The target is a DUF5678 domain-containing protein from the TACK group, possibly a single domain of it.

Target sequence: MAVTQDFNWITQRYPELQRKYPSRYIAVKNGKVVASGRDFGKVYDAAVRRVKKDFVTGYILSGEPFVLDTRLQHLHYTV

Starting antibody Fv, with VH and VL each numbered sequentially: VH: QVQLQESGAGLVKPSETLSLTCGVAGGSISNHYWSWIRQPPGKGLEWIGEINNKGNTNYNPSLKSRVTISVDTSKSQFSLKLSSVTAADTAVYYCARGGGNEGLPDYFVYWGQGTLVTVSS VL: DIQMTQSPSILSASVGDRVTITCRASQSVLNYLAWYQQKPGKAPTLVIYDASKLQSGVPSRFSGTESGTEFTLTISSLQPDDFATYYCQQANLAPWTFGQGTKLEIK

The two are predicted to dock like this:
Amino acid sequence: MAVTQDFNWITQRYPELQRKYPSRYIAVKNGKVVASGRDFGKVYDAAVRRVKKDFVTGYILSGEPFVLDTRLQHLHYTV
Amino acid sequence: QVQLQESGAGLVKPSETLSLTCGVAGGSISNHYWSWIRQPPGKGLEWIGEINNKGNTNYNPSLKSRVTISVDTSKSQFSLKLSSVTAADTAVYYCARGGGNEGLPDYFVYWGQGTLVTVSS
Amino acid sequence: DIQMTQSPSILSASVGDRVTITCRASQSVLNYLAWYQQKPGKAPTLVIYDASKLQSGVPSRFSGTESGTEFTLTISSLQPDDFATYYCQQANLAPWTFGQGTKLEIK
């Protein structure tokens, strides 16, 4: 149950996580990020050290913001 | 070990574009994120942004509208362009290897020597 | 953005002193905190990572501790080479942010 809730927590907050943890693995337990980093193995190991088990891991894709403005009718990519 | 070296013009006119290149020696540019960090004279450090070998970028929101970071893996180089500069952009600019396999988070173990860029009217 | 607030801004001390510099994060950064030493005209060098781990080649008189969102750098017996500016840096939440610095100078 807690694992399913944390998975939903990640999906509901994905835009916020993209700003805070771009291009990173995160580990989440009880609605809290308990480890993050570029290397999955290290994130997993840190999560095990901190909260032992029953956590969700995920990779946060770097979101390039774009704006669709119907007045301008163009797409902005920021790199 | 890994060595980084900044290069580029040290003097830039206001409203123009600051352009720097970081050469990476003694290691592969692959599988890492590479950062630009700046320090105005006598002041603290500001992270500008990062890029990986595939061209994926993440920028400090405070600078995002003016920053472009690019990578040329064949030359083991990455670069910074900062547009529409003002006197507030005068700083020592460092390149550094960002987060990766040396630790969980983005700690900067390898830094270039830094290059002063002066924006002068 | 996470604001990192260092204190004091300037610390005057003598060789042999025990000195402590503090850094407080505006929100949780886990243990993802680094301390850097910077001497004039040079790039910063990493001293402490993961809040308390000593970087390779750093003398054992340097140590770091954490309590919640408050972090300390301690030099147990100050040496002449230790007079420098020290920065903390959080690495939990983008953008990565640095403290404003603490200048450690000779008394």

All the structures and binding effects that follow are computed predictions, not measurements.

In which direction does VH Y33F/L104I shift affinity for the target? Downward, by prediction, so the starting design remains the baseline. VH Y33, in CDR-H1, hydrogen-bonds to target S23 and rests against both it and target R38. Phenylalanine keeps the ring but lacks the hydroxyl. VH L104, in CDR-H3, lies against target K42 and A46, and isoleucine branches closer to the backbone, which may fit that helix less well. Either change could be responsible.

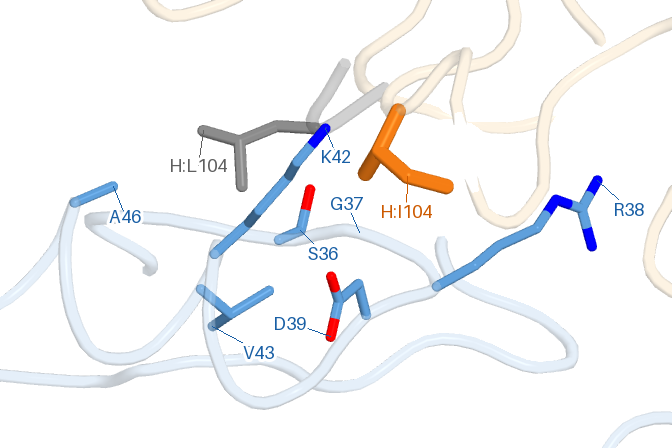
VH L104I beside target residues including K42 and A46, with the old side chain gray, the new one orange and the target's residues blue. The close-ups each come from a single predicted structure, whose polar contacts are dashed; some don't hold up in repeat predictions, and the text doesn't count them.

Does VH Y59M with VL L30G/N31G/Y32W improve recognition of the target? No, predicted recognition worsens. VH Y59 has no lasting contact with the target, but the CDR-L1 residues do: VL L30 touches target V34, VL N31 hydrogen-bonds to target R50, and VL Y32 bonds to that arginine and to the backbone of target S36. The glycines remove side chains and may loosen the loop, while tryptophan replaces the phenol with a bulkier ring. The variant cannot be placed reliably on the target, so these explanations are inferences.

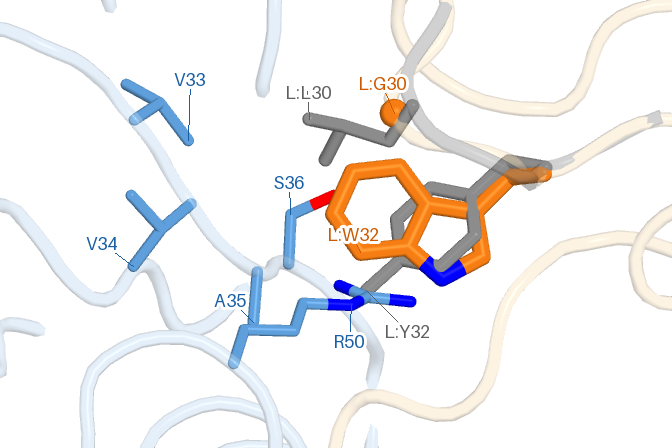
VL Y32W and L30G, laid onto the baseline pose near target V34, S36 and R50.

Does VH G103Q with VL Y32H make the association less stable? Yes, the modelled association loses stability. VH G103 makes no consistent contact, whereas VL Y32 links target S36 and R50. Histidine is shorter than tyrosine and may not reach the same partners, although losing a flexible glycine from CDR-H3 could also matter.

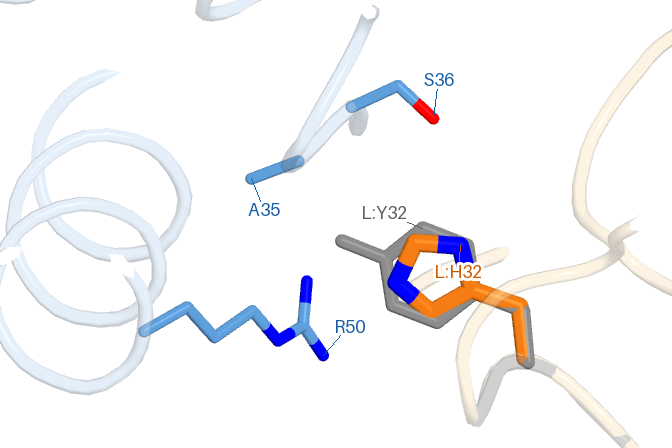
VL Y32H, overlaid on the baseline pose with target A35, S36 and R50.

Is VH D106G with VL Y32F likely to strengthen binding? No, it is predicted to weaken it. In the baseline, VH D106 in CDR-H3 forms salt bridges with target R24 and R38, and glycine has no charge to offer them. Phenylalanine at VL 32 could still lean on target R50, but has no hydroxyl for hydrogen bonding. Both changes remove polar groups, and their costs cannot be separated.

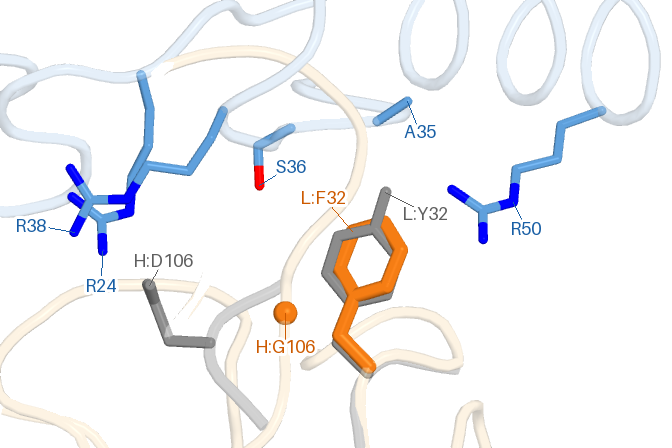
VL Y32F and VH D106G, set on the baseline pose among target R24, S36, R38 and R50.

Which way does affinity move with VH N101E/D106V and VL Y32T/N92Y? Downward; computed affinity drops. Valine takes away the charge that VH D106 presents to the target's arginines, and threonine lacks the reach of VL Y32. The other positions are marginal in the baseline: VH N101 only brushes target D39 and K42, and VL N92 grazes target K20, Y21 and S36. Whatever glutamate and tyrosine might add there does not rescue the combination.

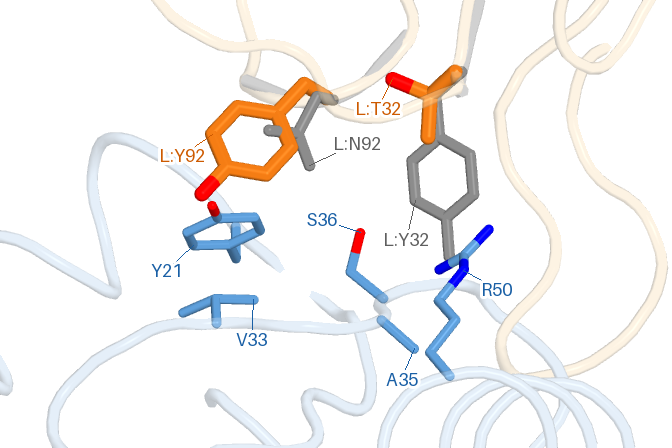
VL N92Y and Y32T, superimposed on the baseline pose near target Y21, S36 and R50.

Does VH D106N alone confer better recognition? No, recognition is expected to worsen. Asparagine has nearly the size and shape of aspartate and can still form hydrogen bonds, but it is neutral and cannot make salt bridges with target R24 and R38. Because this change stands alone, it suggests that the negative charge itself matters here.

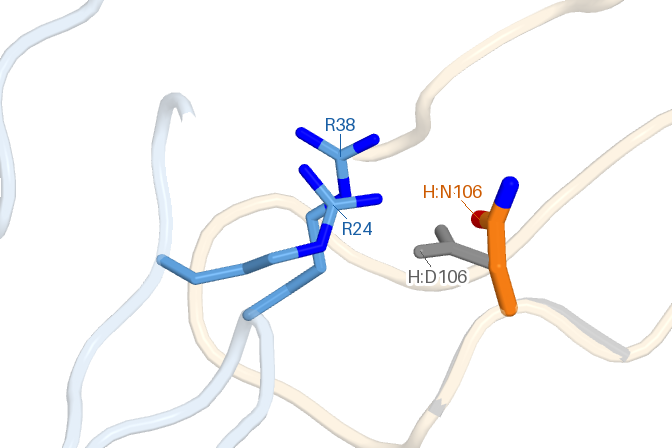
VH D106N, laid onto the baseline pose with target R24 and R38.

Does VH E102Q destabilize the association? Yes, the complex is predicted to be less stable. This is another acid turned into its amide, but VH E102 has no regular partner on the target, and the variant settles into no dependable pose. The contacts do not explain this result.

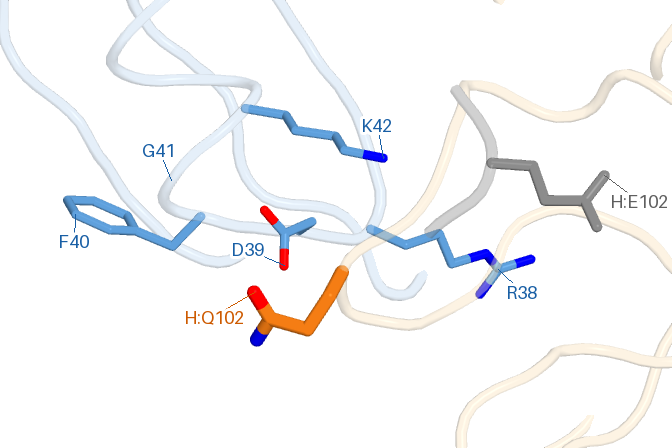
VH E102Q, overlaid on the baseline pose beside target R38 through K42.

Is VH G99D/E102K/G103E with VL L93E likely to strengthen binding? Yes, the predicted gain is large, and this variant becomes the baseline. VL L93, in CDR-L3, simply lies against target K20 and Y21. Glutamate keeps that packing and adds a salt bridge to the lysine and a hydrogen bond to the tyrosine. In CDR-H3, where the replaced residues have no steady contacts, VH E103 now meets target K42 and VH K102 just grazes it, while VH D99 remains unengaged.

The pose also shifts, and VL Y32 stops packing against target R50. Placing acids beside the target's lysines is a plausible source of the gain, but no single change can take the credit.

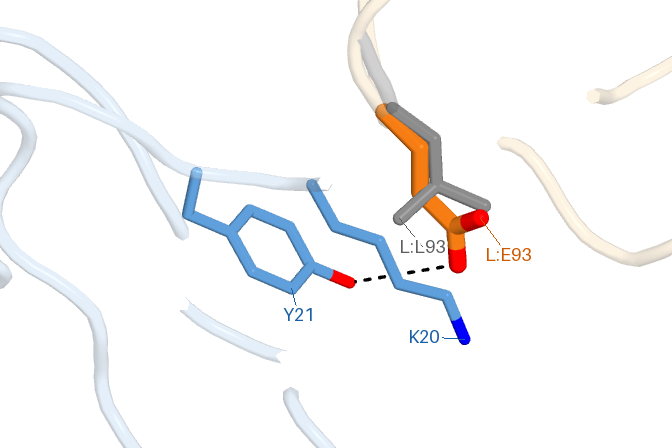
VL L93E with target K20 and Y21.

In which direction does VH D106R move affinity? Sharply downward, in the prediction. The aspartate pairs with target R24 and R38, so the change puts a longer, positive side chain beside two positive partners. Repulsion and crowding are both likely. Together with the asparagine trial, this points to a preference for an acid at VH 106.

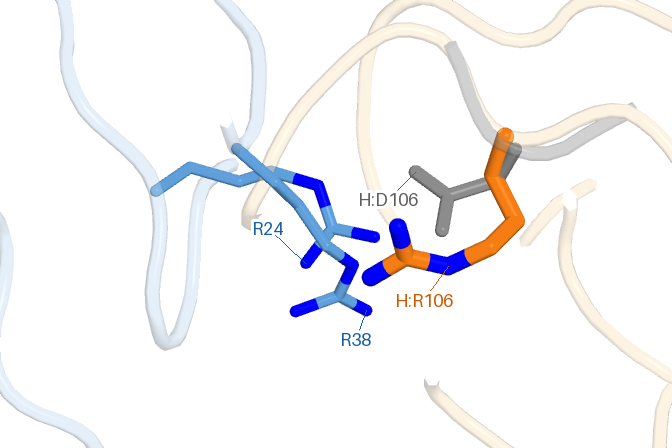
VH D106R, set on the baseline pose with target R24 and R38.

Does VL L30H/A94W improve recognition? No, modelled recognition is far worse. VL L30 now sits against target V34 and R50, and histidine is a more polar partner for that valine. VL A94 nestles against target K20 and P22, close enough for a backbone-to-backbone hydrogen bond with the lysine. Tryptophan may obstruct this approach, but with no trustworthy pose for the variant, the cause stays uncertain.

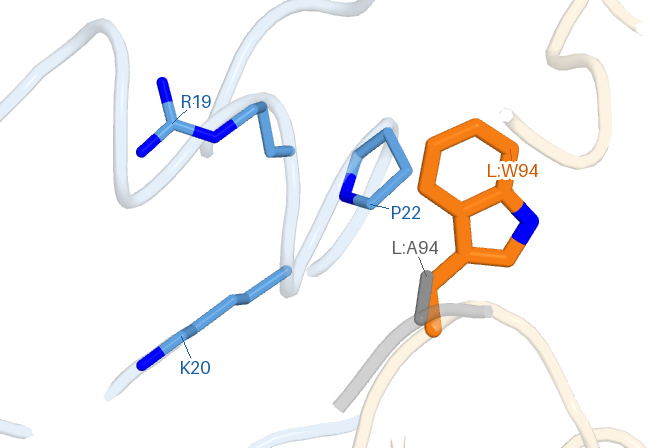
VL A94W beside target R19, K20 and P22.

Does VH E50I/N58F make the complex less stable? Yes, its predicted stability falls steeply. Both residues belong to CDR-H2. VH E50 forms salt bridges with target R24 and R38, while VH N58 touches target P22 and hydrogen-bonds to target S23. Hydrophobic side chains can supply neither kind of polar bond, and probably leave the target's polar groups poorly satisfied.

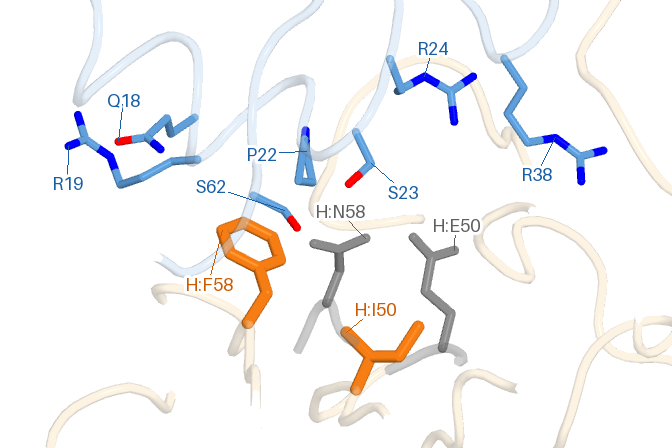
VH N58F and E50I among target residues including P22, S23, R24 and R38.

Should we expect VH P105D to strengthen binding? Yes, computed binding improves, and the change joins the baseline. The CDR-H3 proline has no sustained contact, whereas aspartate lies against target R38. An acid suits that positive neighbourhood, although no salt bridge is seen for it. Elsewhere, VH Y33 gains packing against target S23, VH K102 reaches target D39, and VH E103 makes a backbone hydrogen bond to target K42. Part of the benefit may therefore come from freeing the loop of proline's rigidity.

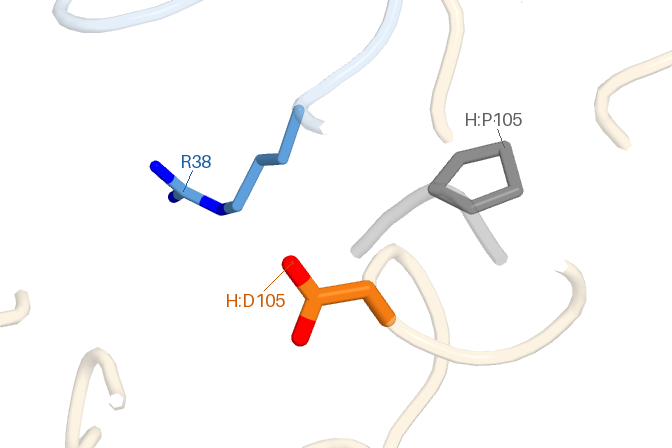
VH P105D beside target R38, with the previous binder laid onto the new pose.

Which way does VH Y33E with VL Y32T/D50Y/W96E shift affinity? Downward, and by a large predicted margin. Several aromatic contacts are replaced at once: VH Y33 on target S23 and R38, VL Y32 at the backbone of target S36, and VL W96 on target R24. The change at VL D50, in CDR-L2, also removes an acid that pairs with target K42. The new glutamates near the target's arginines apparently cannot make up for these losses.

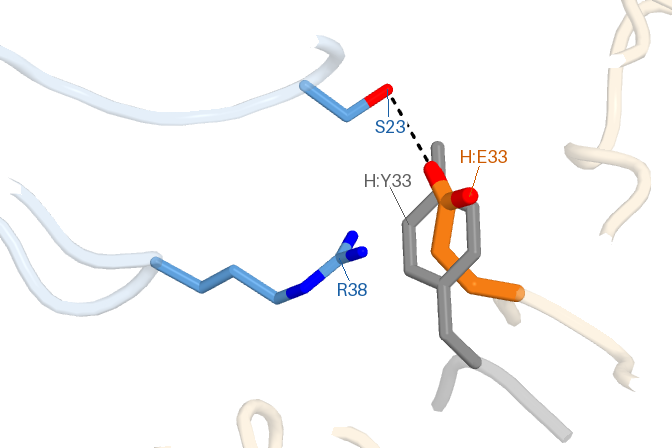
VH Y33E with target S23 and R38.

Does VH D99G with VL L30F give better recognition? Yes, predicted recognition improves, and both changes enter the baseline. Phenylalanine covers target V34 and R50 as leucine does, with a broad, flat face that may suit them better. VH 99 returns to glycine and still has no steady contact, yet nearby VH K102 now lies along target G41 and K42 and forms a salt bridge with target D45. Meanwhile, VH D106 loses its salt bridge to target R24. The gain could come from the ring, from a resettled CDR-H3, or from both.

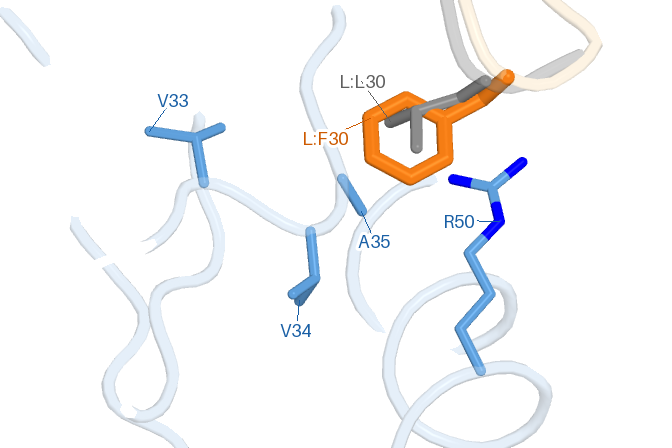
VL L30F beside target V33, V34, A35 and R50.

Does VH N58I with VL A94Y make the association less stable? Yes, modelled stability declines, and the baseline stands. Isoleucine keeps the contact with target P22 but gives up the hydrogen bond to target S23. VL Y94 preserves the contacts of alanine, extends to target R24 and hydrogen-bonds to target R38.

The effects spread further. VH D106 gains salt bridges to both arginines, and VH K102 gains a backbone hydrogen bond to target K42. However, VH Y33 lets go of target S23, and VH E50 loses its salt bridge to target R24. These losses seem to outweigh the additions, so new contacts alone are no guarantee of a better design.

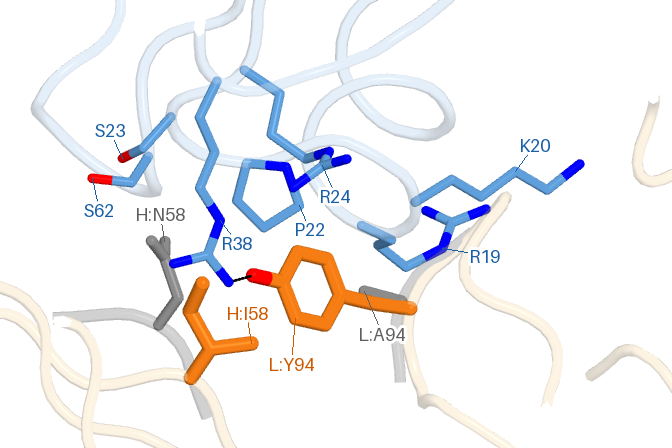
VL A94Y and VH N58I among target residues including K20, P22, S23, R24 and R38.

The best design overall carries VH E102K/G103E/P105D and VL L30F/L93E. It is predicted to bind far better than the start, with a confidently modelled interface.

Its sequence: VH: QVQLQESGAGLVKPSETLSLTCGVAGGSISNHYWSWIRQPPGKGLEWIGEINNKGNTNYNPSLKSRVTISVDTSKSQFSLKLSSVTAADTAVYYCARGGGNKELDDYFVYWGQGTLVTVSS VL: DIQMTQSPSILSASVGDRVTITCRASQSVFNYLAWYQQKPGKAPTLVIYDASKLQSGVPSRFSGTESGTEFTLTISSLQPDDFATYYCQQANEAPWTFGQGTKLEIK

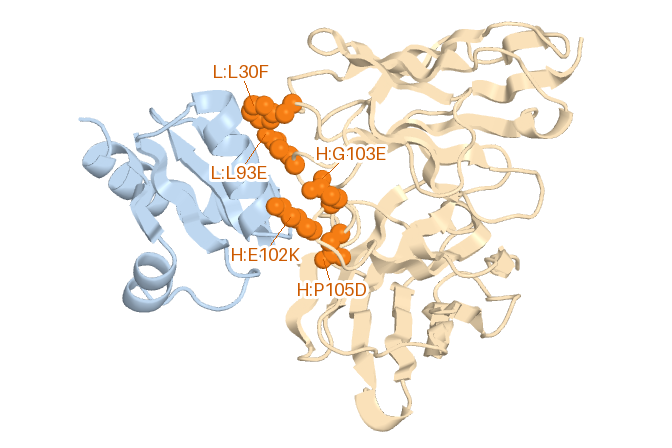
The whole final complex, with the target pale blue, the binder pale orange and side chains that differ from the start as orange spheres.

What, then, does this target want from a binder? The predictions favor acids facing its many basic residues: VH E50, D105 and D106 around target R24 and R38, VH E103 and VL D50 at target K42, and VL E93 at target K20 and Y21. The clearest evidence is for aspartate at VH 105 and 106, where changes are tested alone, although in the best design VH D106 engages target G37 and the R38 backbone. VH K102 supplies the opposite charge for target D45.

Around these charges, the predictions favor keeping VH Y33 and N58 as hydrogen-bonding partners for target S23, and VL N31 and Y32 for the patch formed by target S36 and R50. Packing comes from aromatic rings, VL F30 on target V34 and R50 and VL W96 on target R24, with a small VL A94 against target K20 and P22. They disfavor neutralizing or reversing the charge at VH 106. On the weaker evidence of combined changes, they also disfavor replacing VH Y33 or VL Y32, making VH 50 and 58 hydrophobic, and putting a bulky ring at VL 94.